Target, an HPt domain-containing protein from a Spirochaetales bacterium: MHAVEEHHRFDKLIRKYYCDQQMIRELLKILVRDLPNSLHELEAGLMETNVAKVRKAAHSLANISGTVLESEILDLARKVEYACASQNLKEAELYLPPLRERVSELCVDAGKFLQVS

Starting binder, a 125-residue nanobody (VHH): QVQLVETGGGLVQAGGSLRLSCAASGRLFKLMDIAWFRQAPGTEREFVALINVGGIEKYADSVKGRFVISRDNDKNMAYLQMNSLKSEDTAIYYCGAEWFSGGVLSKDEDDFDYWGQGTQVTVSS

The predicted pose of the binder on its target:
């Protein structure tokens, strides 16, 4: 039952949930679906100059990322959220490139985990 | 994939009680903050009560002392015990869920990612 996949990225998550493989798989499946969707909504909000849409997307990104212990994505998403509170979309936009890169990397790693676990 | 279903609504006389249930699908319920909102005809959806992953509760002033929110993570259920019901409590009650981030408890409906379809509570005089 504990043929543990040695993924450095998800080791803390596995320990947090006591190696509950079904929970980890369900969580990562939602992450792979929902993180790109939230990022897309954030990008769309920036294109539309829609502060509320950007803030809502950033809030969702932050919450999902925190749940899976992805502190860098969490921090970036919180910065976008806080920039929206001050109506500063120029600042929010600065965080988009690193957010895009980190979300992509996470989704690739999660996909690999889901294939072998 | 997180689906929420509310049950327990109905018709009740003023001063009476009802218990609403929110059943969640899947194993991820315990990772989510759960809230109840309500909406009367012609109004915006308003916050009623919230319980976070750690069991911390928040209530709207209008229901404080009368309503009790709780959760059972083993059964993937959240509950709203509504006591001393008043006619102004008449509304459709919605269960909402959002991922727990360890941050600020939200009373803003826009922050919740998943919603049930609602259950009607009608309080008669």
């Amino acid at each position: 039952m504990h043929a543990v996949e040695e993924h450095h990225r998800f080791d803390k998550l596995i320990r947090k949930y006591y190696c509950d493989q079904q929970m980890i798989r369900e969580l990562l499946k939602i992450l792979v679906r929902d993180l790109p969707n939230s990022l897309h909504e954030l990008e769309a909000g920036l294109m539309e100059t829609n502060v509320a849409k950007v803030r809502k997307a950033a809030h969702s990104l932050a919450n999902i990322s925190g749940t899976v212990l992805e502190s860098e994505i969490l921090d970036l998403a919180r910065k976008v959220e806080y920039a929206c509170a001050s109506q500063n979309l120029k600042e929010a936009e600065l965080y988009l490139p690193p957010l895009r890169e980190r979300v992509s990397e996470l989704c690739v790693d999660a996909g690999k985990f889901l294939q072998v676990s | 994939q997180v689906q929420l279903v509310e049950t327990g609504g109905g018709l009740v006389q003023a001063g009476g009680s009802l218990r609403l249930s929110c059943a969640a699908s899947g194993r991820l319920f315990k990772l989510m903050d759960i809230a109840w909102f309500r909406q009367a005809p012609g109004t915006e959806r308003e916050f009623v009560a919230l319980i976070n992953v750690g069991g911390i509760e928040k209530y709207a002033d209008s229901v404080k002392g009368r309503f009790v929110i709780s959760r059972d993570n083993d059964k993937n259920m959240a509950y709203l015990q509504m006591n001393s019901l008043k006619s102004e409590d008449t509304a459709i009650y919605y269960c909402g869920a959002e991922w727990f981030s360890g941050g600020v408890l939200s009373k803003d409906e826009d922050d919740f990612d998943y919603w049930g379809q609602g259950t009607q509570v009608t309080v008669s005089s």

The site is almost entirely helical. One part of it runs from target Tyr17 to Asp34, mixing hydrophobic Met23, Leu27 and Ile30 with acidic Asp20 and Glu26. The other includes Arg55, Lys56, His59, Asn63, Thr67, Arg78 and Glu81. Residues are numbered sequentially along each chain, not by an antibody scheme.

All structures and binding outcomes here are computed predictions, and none has been measured. Each mutant carries swaps in the binder and is compared with its parent, the best design so far. The starting binder has no reliable pose, so its contacts are unknown.

## Mutant 1

E98Y, D108I, D110L and Y114P remove three acids and a tyrosine from CDR3. Predicted binding is reduced. The pose remains uncertain, so contacts offer no explanation.

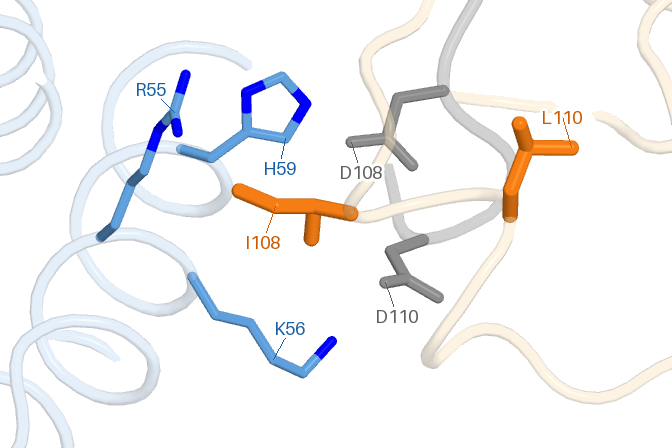
D108I and D110L near target Arg55, Lys56 and His59, with the old binder laid onto the new pose (old side chains gray, new ones orange, target residues blue). Dashes in these pictures mark polar contacts in a single prediction; a bond that most other predictions lack is treated as absent in the text.

## Mutant 2

R27Q removes a charge from CDR1, and S101F adds a ring to CDR3. The pair is disfavored by the calculation. No dependable pose emerges, and the starting binder stays the parent.

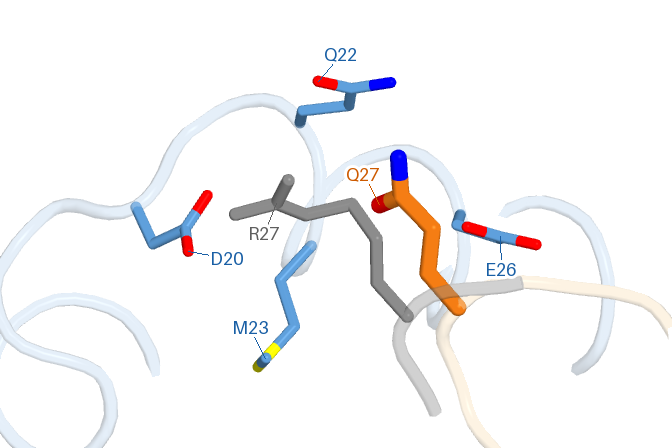
R27Q with target Asp20, Gln22, Met23 and Glu26.

## Mutant 3

L28K and L31Y replace two CDR1 leucines, alongside F100H and D110E in CDR3. This mutant underperforms in silico, again without a placement clear enough to interpret.

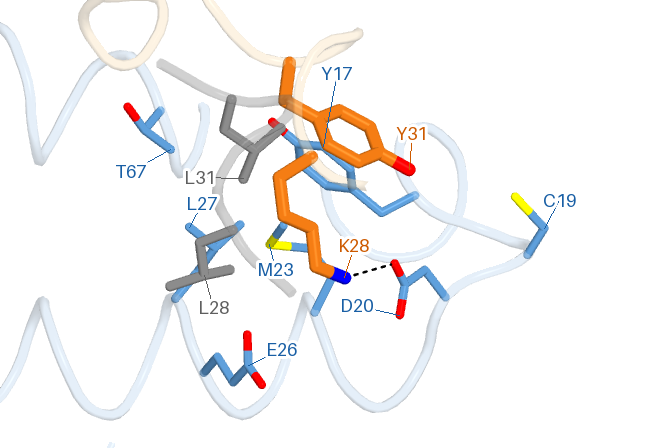
L31Y and L28K with target residues including Tyr17, Met23, Glu26 and Leu27.

## Mutant 4

S101R, D110Q, D111T and D113S add an arginine to CDR3 and neutralize three aspartates. The mutant is predicted to bind worse, and its contacts are unresolved.

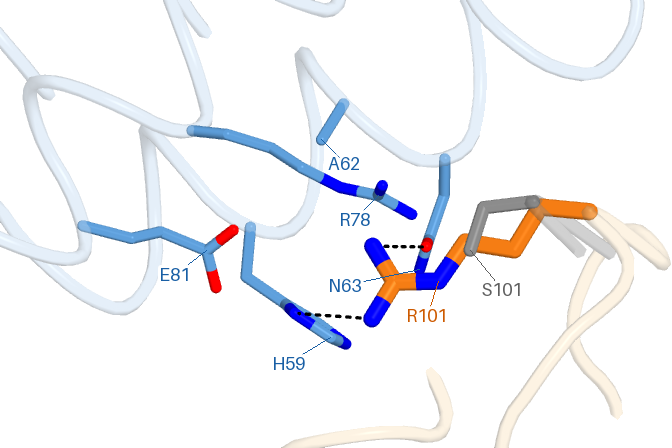
S101R with target His59, Ala62, Asn63, Arg78 and Glu81.

## Mutant 5

D111K reverses a single CDR3 charge. It is inferior by the score. Aspartate seems preferable to lysine here, although neither has a trustworthy pose to show why.

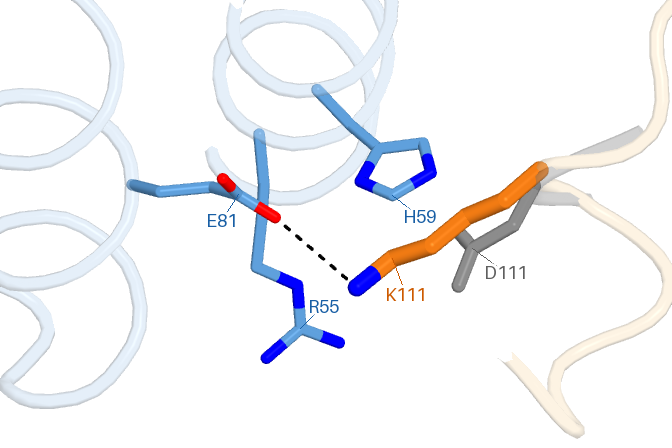
D111K with target Arg55, His59 and Glu81.

## Mutant 6

W99F trades a CDR3 tryptophan, its contacts unknown, for a smaller aromatic. Predicted binding is improved, and this mutant becomes the parent.

A well-defined pose now appears. Phe99 rests against target Leu27, Ile30, Asn63, Ile64 and Thr67, and makes a backbone hydrogen bond to Asn63. The phenyl ring probably fits this largely nonpolar patch better than the bulkier indole.

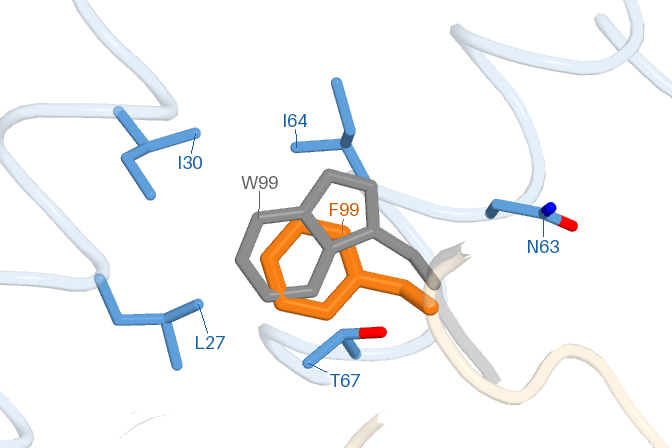
W99F with target Leu27, Ile30, Asn63, Ile64 and Thr67.

## Mutant 7

F99V puts a small, branched side chain in place of the ring lying on target Leu27, Ile30 and Ile64. The mutant is predicted to bind far worse. The pose becomes uncertain again, suggesting that valine is too short to anchor the loop. Phe99 stays.

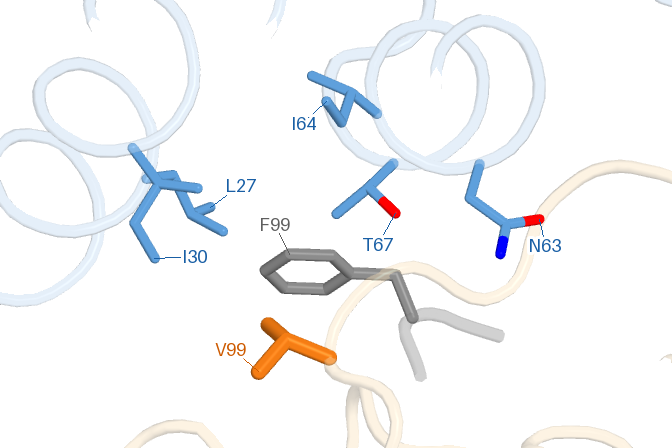
F99V with target Leu27, Ile30, Asn63, Ile64 and Thr67.

## Mutant 8

F99W restores tryptophan at that patch, while D108R replaces an aspartate salt-bridged to target Arg55. The combination is inferior by the score.

Trp99 keeps most of the phenylalanine's contacts but not the one with target Thr67, and Arg108 lies against the like-charged Arg55. Binder Phe100 gains a backbone hydrogen bond to Thr67, while Ser101 loses its bond to target Arg78. Either swap could contribute, although mutant 6 already favors phenylalanine over tryptophan.

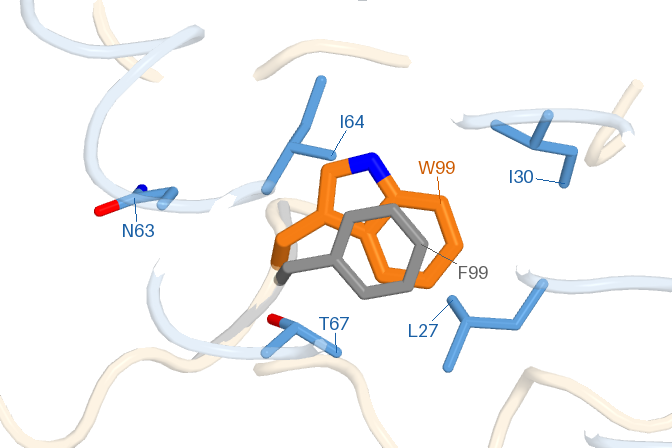
F99W with target Leu27, Ile30, Asn63, Ile64 and Thr67.

## Mutant 9

R27G and Y114R alter two contacting residues. Binder Arg27 forms a salt bridge with target Asp20, lies along Gln22, Met23 and Glu26, and hydrogen-bonds to Gln22 and Glu26. Binder Tyr114 hydrogen-bonds to target Asp34.

Predicted binding is sharply reduced, and the pose is no longer reliable. Losing the arginine's broad attachment is a plausible cause, but the two swaps cannot be separated.

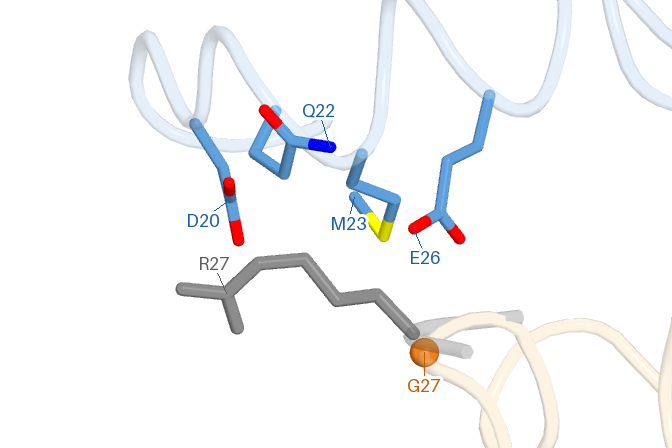
R27G with target Asp20, Gln22, Met23 and Glu26.

## Mutant 10

F100G and S101G strip two adjacent CDR3 side chains. Phe100 only grazes target Asn63 and Thr67, and Ser101 has a backbone hydrogen bond to target Arg78. The mutant outperforms its parent in silico by a wide margin and replaces it.

Gly101 now makes a backbone hydrogen bond to Thr67, and neighboring Gly102 makes them to Asn63 and Arg78. Binder Leu31 also reaches Thr67. Hydrogen bonds from binder Arg27, Asp113 and Tyr114 to target Glu26, Ser60 and Asp34, respectively, are lost. Glycine's small size and flexibility probably let the loop settle against the helices, with credit going to the pair.

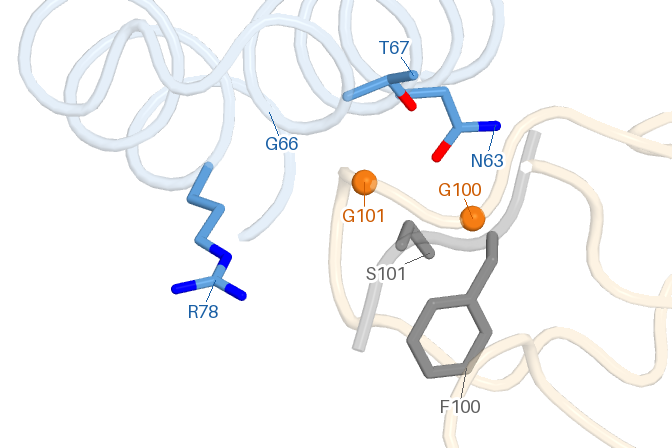
S101G and F100G with target Asn63, Gly66, Thr67 and Arg78.

## Mutant 11

E57T changes a CDR2 residue with no persistent target contact. Predicted binding is essentially unchanged. Threonine also makes no lasting contact, which likely explains the indifference, and the parent keeps Glu57.

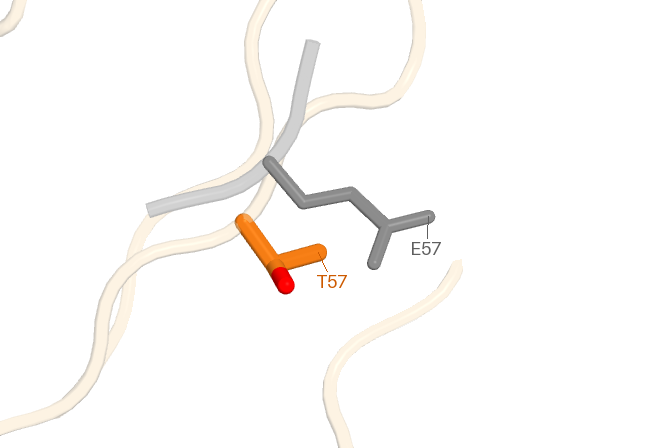
E57T, with no target residue close enough to draw.

## Mutant 12

G101Y adds a large ring where glycine makes a backbone hydrogen bond to target Thr67. The calculation strongly disfavors it.

Tyr101 contacts target Asn63, Gly66 and Arg78, but the Thr67 bond disappears. So do binder Gly102's bond to Asn63 and binder Val104's contact with target His59. Despite new contacts from binder Arg27, Leu28 and Asp113, the ring seems to push the loop out of its close fit.

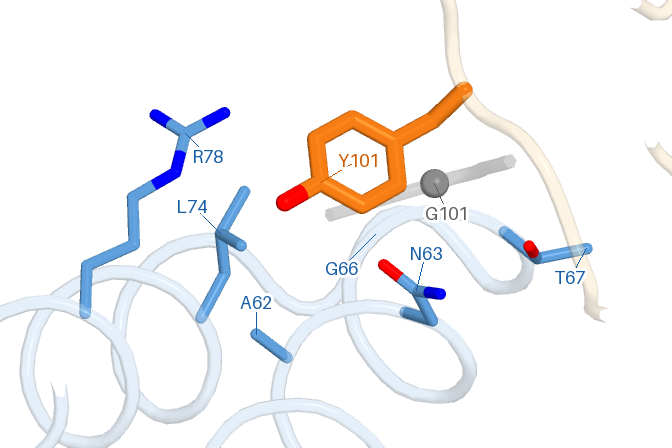
G101Y with target Ala62, Asn63, Gly66, Thr67, Leu74 and Arg78.

## Mutant 13

G101F replaces the same glycine, bonded to target Thr67, with a ring lacking the hydroxyl. This mutant is predicted to bind much worse.

Phe101 meets target Gly66 and Leu74, and a few contacts form elsewhere. However, the Thr67 bond goes, binder Gly102 loses both backbone bonds, and Val104 again leaves target His59. The similar results for both rings point to bulk as the problem, and Gly101 is retained.

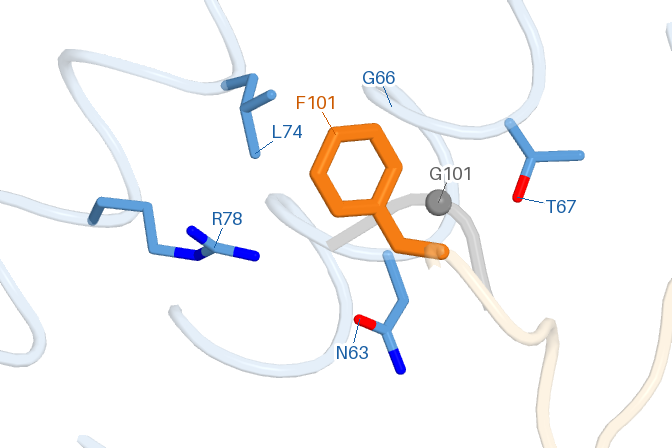
G101F with target Asn63, Gly66, Thr67, Leu74 and Arg78.

## Mutant 14

K58T, V104R, D108R and F112Y are made together. Binder Val104 rests on target His59, Asp108 only brushes target Arg55, and binder Lys58 and Phe112 have no stable contacts. The mutant is superior by the score, and all four swaps carry forward.

Arg104 lies against target His59 and Tyr82 and forms a salt bridge with Glu81, though it is also near the positive Arg78. Arg108 rests on Arg55 despite their like charges, while Thr58 and Tyr112 make no lasting contact. Binder Asp113 gains a salt bridge to target Lys56. The new ion pairs may help, but no single swap can be credited.

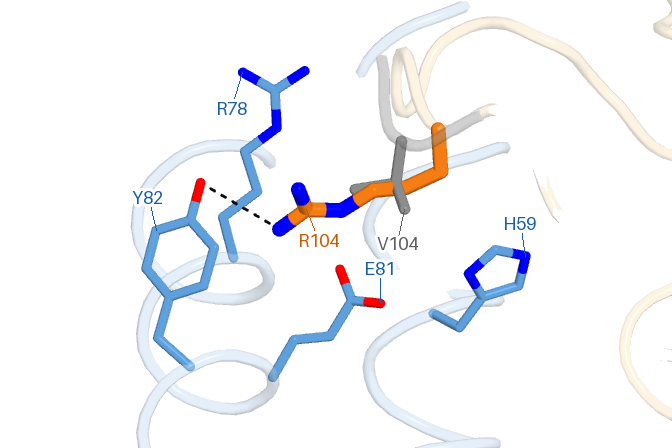
V104R with target His59, Arg78, Glu81 and Tyr82.

## Mutant 15

G102D and D111E both change CDR3. Gly102 makes backbone hydrogen bonds to target Asn63 and Arg78, while Asp111 pairs with target Arg55 and touches His59. Predicted binding falls steeply.

Asp102 contacts target Ala62 and Asn63 but keeps only the Arg78 bond. Glu111 stays on His59 without the salt bridge, and binder Arg104 leaves His59. Both new acids sit near target Glu81, so repulsion may compound these losses, outweighing a new backbone bond from binder Asp110 to target Lys56.

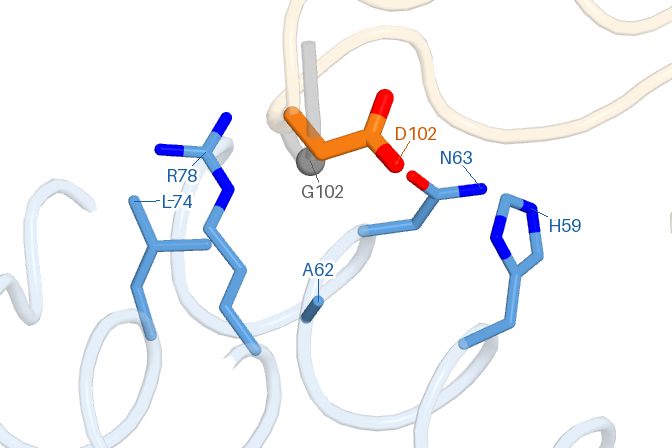
G102D with target His59, Ala62, Asn63, Leu74 and Arg78.

## Mutant 16

R27F, L28Y, G101D and D111H span CDR1 and CDR3. Binder Arg27 and Asp111 form salt bridges to target Asp20 and Arg55, respectively. Binder Leu28 rests on target Glu26 and Leu27, and Gly101 makes backbone bonds to target Asn63 and Thr67. The mutant underperforms markedly in silico.

Phe27 merely skims target Ile30, while Tyr28 covers target Gln22, Met23 and Glu26 and hydrogen-bonds to the Met23 backbone. His111 keeps only the His59 contact. Asp101 gains a salt bridge to target Arg78, but the backbone bonds at binder positions 101 and 102 vanish. New contacts apparently cannot replace those bonds and the two original salt bridges.

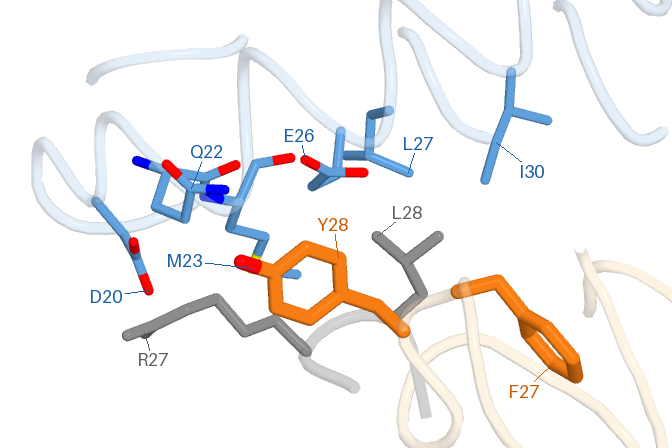
L28Y and R27F with target Asp20, Gln22, Met23, Glu26, Leu27 and Ile30.

## Mutant 17

L31W enlarges a leucine nestled among target Tyr17, Met23, Leu27 and Thr67. D111Q neutralizes the binder's salt-bridge partner for target Arg55. The pair is strongly disfavored by the calculation.

Trp31 keeps the leucine's contacts and adds target Cys19. Gln111 touches target Lys56 and His59 but forms no salt bridge. Binder Asp113 also loses its pairing with Lys56, and Arg104 leaves His59. The lost ion pairs are a likely cause, though crowding by tryptophan cannot be excluded.

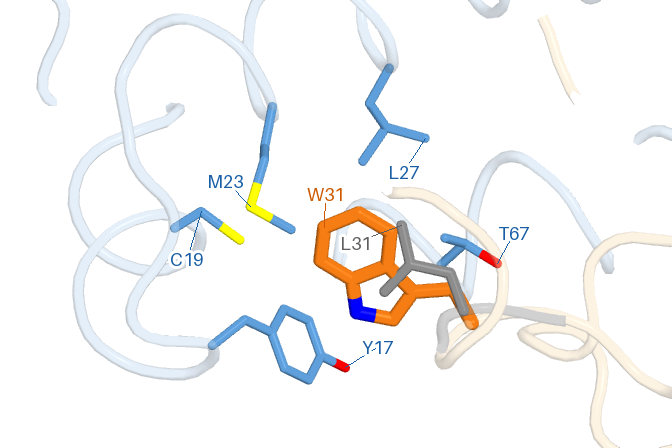
L31W with target Tyr17, Cys19, Met23, Leu27 and Thr67.

## Mutant 18

L105P places proline at a CDR3 position with no consistent target contact. The mutant is predicted to bind better and is kept.

Pro105 makes no steady contact either. Binder Leu31 loses target Met23, and Arg104 loses both target His59 and its salt bridge to Glu81, so the contacts do not explain the gain. Proline may stiffen the loop in a useful shape.

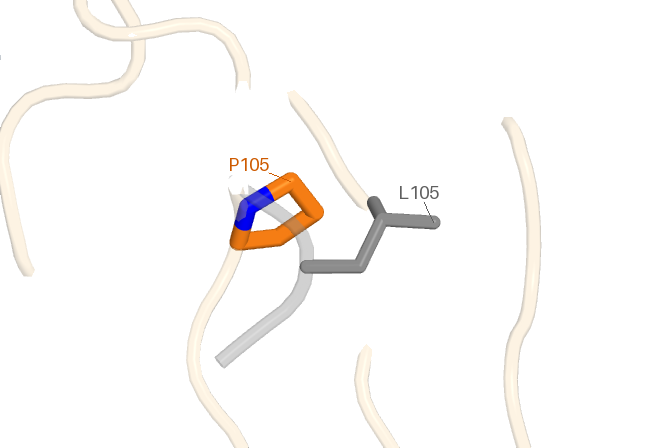
L105P, with no target residue close enough to draw.

## The resulting design

Mutant 18 is the best overall, carrying K58T, W99F, F100G, S101G, V104R, L105P, D108R and F112Y. It has a confidently modelled interface and is predicted to bind far better than the starting binder.

Final sequence: QVQLVETGGGLVQAGGSLRLSCAASGRLFKLMDIAWFRQAPGTEREFVALINVGGIETYADSVKGRFVISRDNDKNMAYLQMNSLKSEDTAIYYCGAEFGGGGRPSKREDDYDYWGQGTQVTVSS

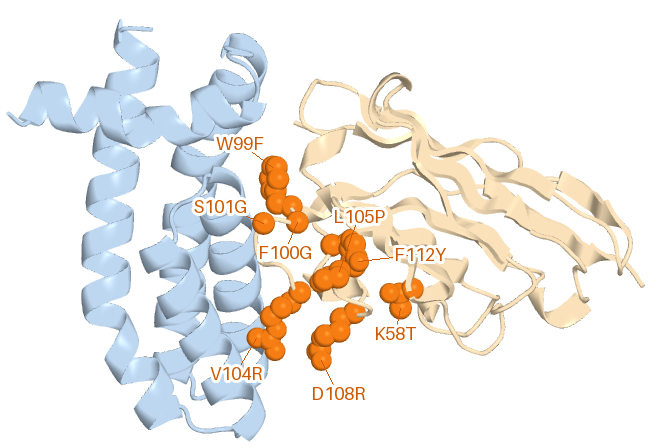
The final complex, with the target pale blue, the binder pale orange and side chains that differ from the start shown as orange spheres.

## What the predictions favor

The predictions favor phenylalanine at binder position 99, on target Leu27, Ile30, Asn63 and Thr67, over both the larger tryptophan and the smaller valine. Beside it they favor glycines at 100 to 102, which let the backbone hydrogen-bond to target Thr67 and Arg78. Proline is favored over leucine at 105, without any direct contact.

Complementary charges flank this center, with binder Arg27 on target Asp20 and binder Asp111 on target Arg55. Every mutant replacing either is disfavored, although most carry other swaps too. Binder Leu28, Lys30 and Leu31 cover the surface around target Tyr17, Met23, Glu26 and Leu27, and binder Glu98 hydrogen-bonds to target His59 and Asn63. Binder Arg108 is tolerated beside target Arg55, but its own benefit is unproven.

The calculations argue most clearly against aromatic bulk at binder position 101 and a small side chain at 99. More tentatively, they caution against placing acids near target Glu81, or trading the backbone bonds and flanking salt bridges for extra side-chain packing.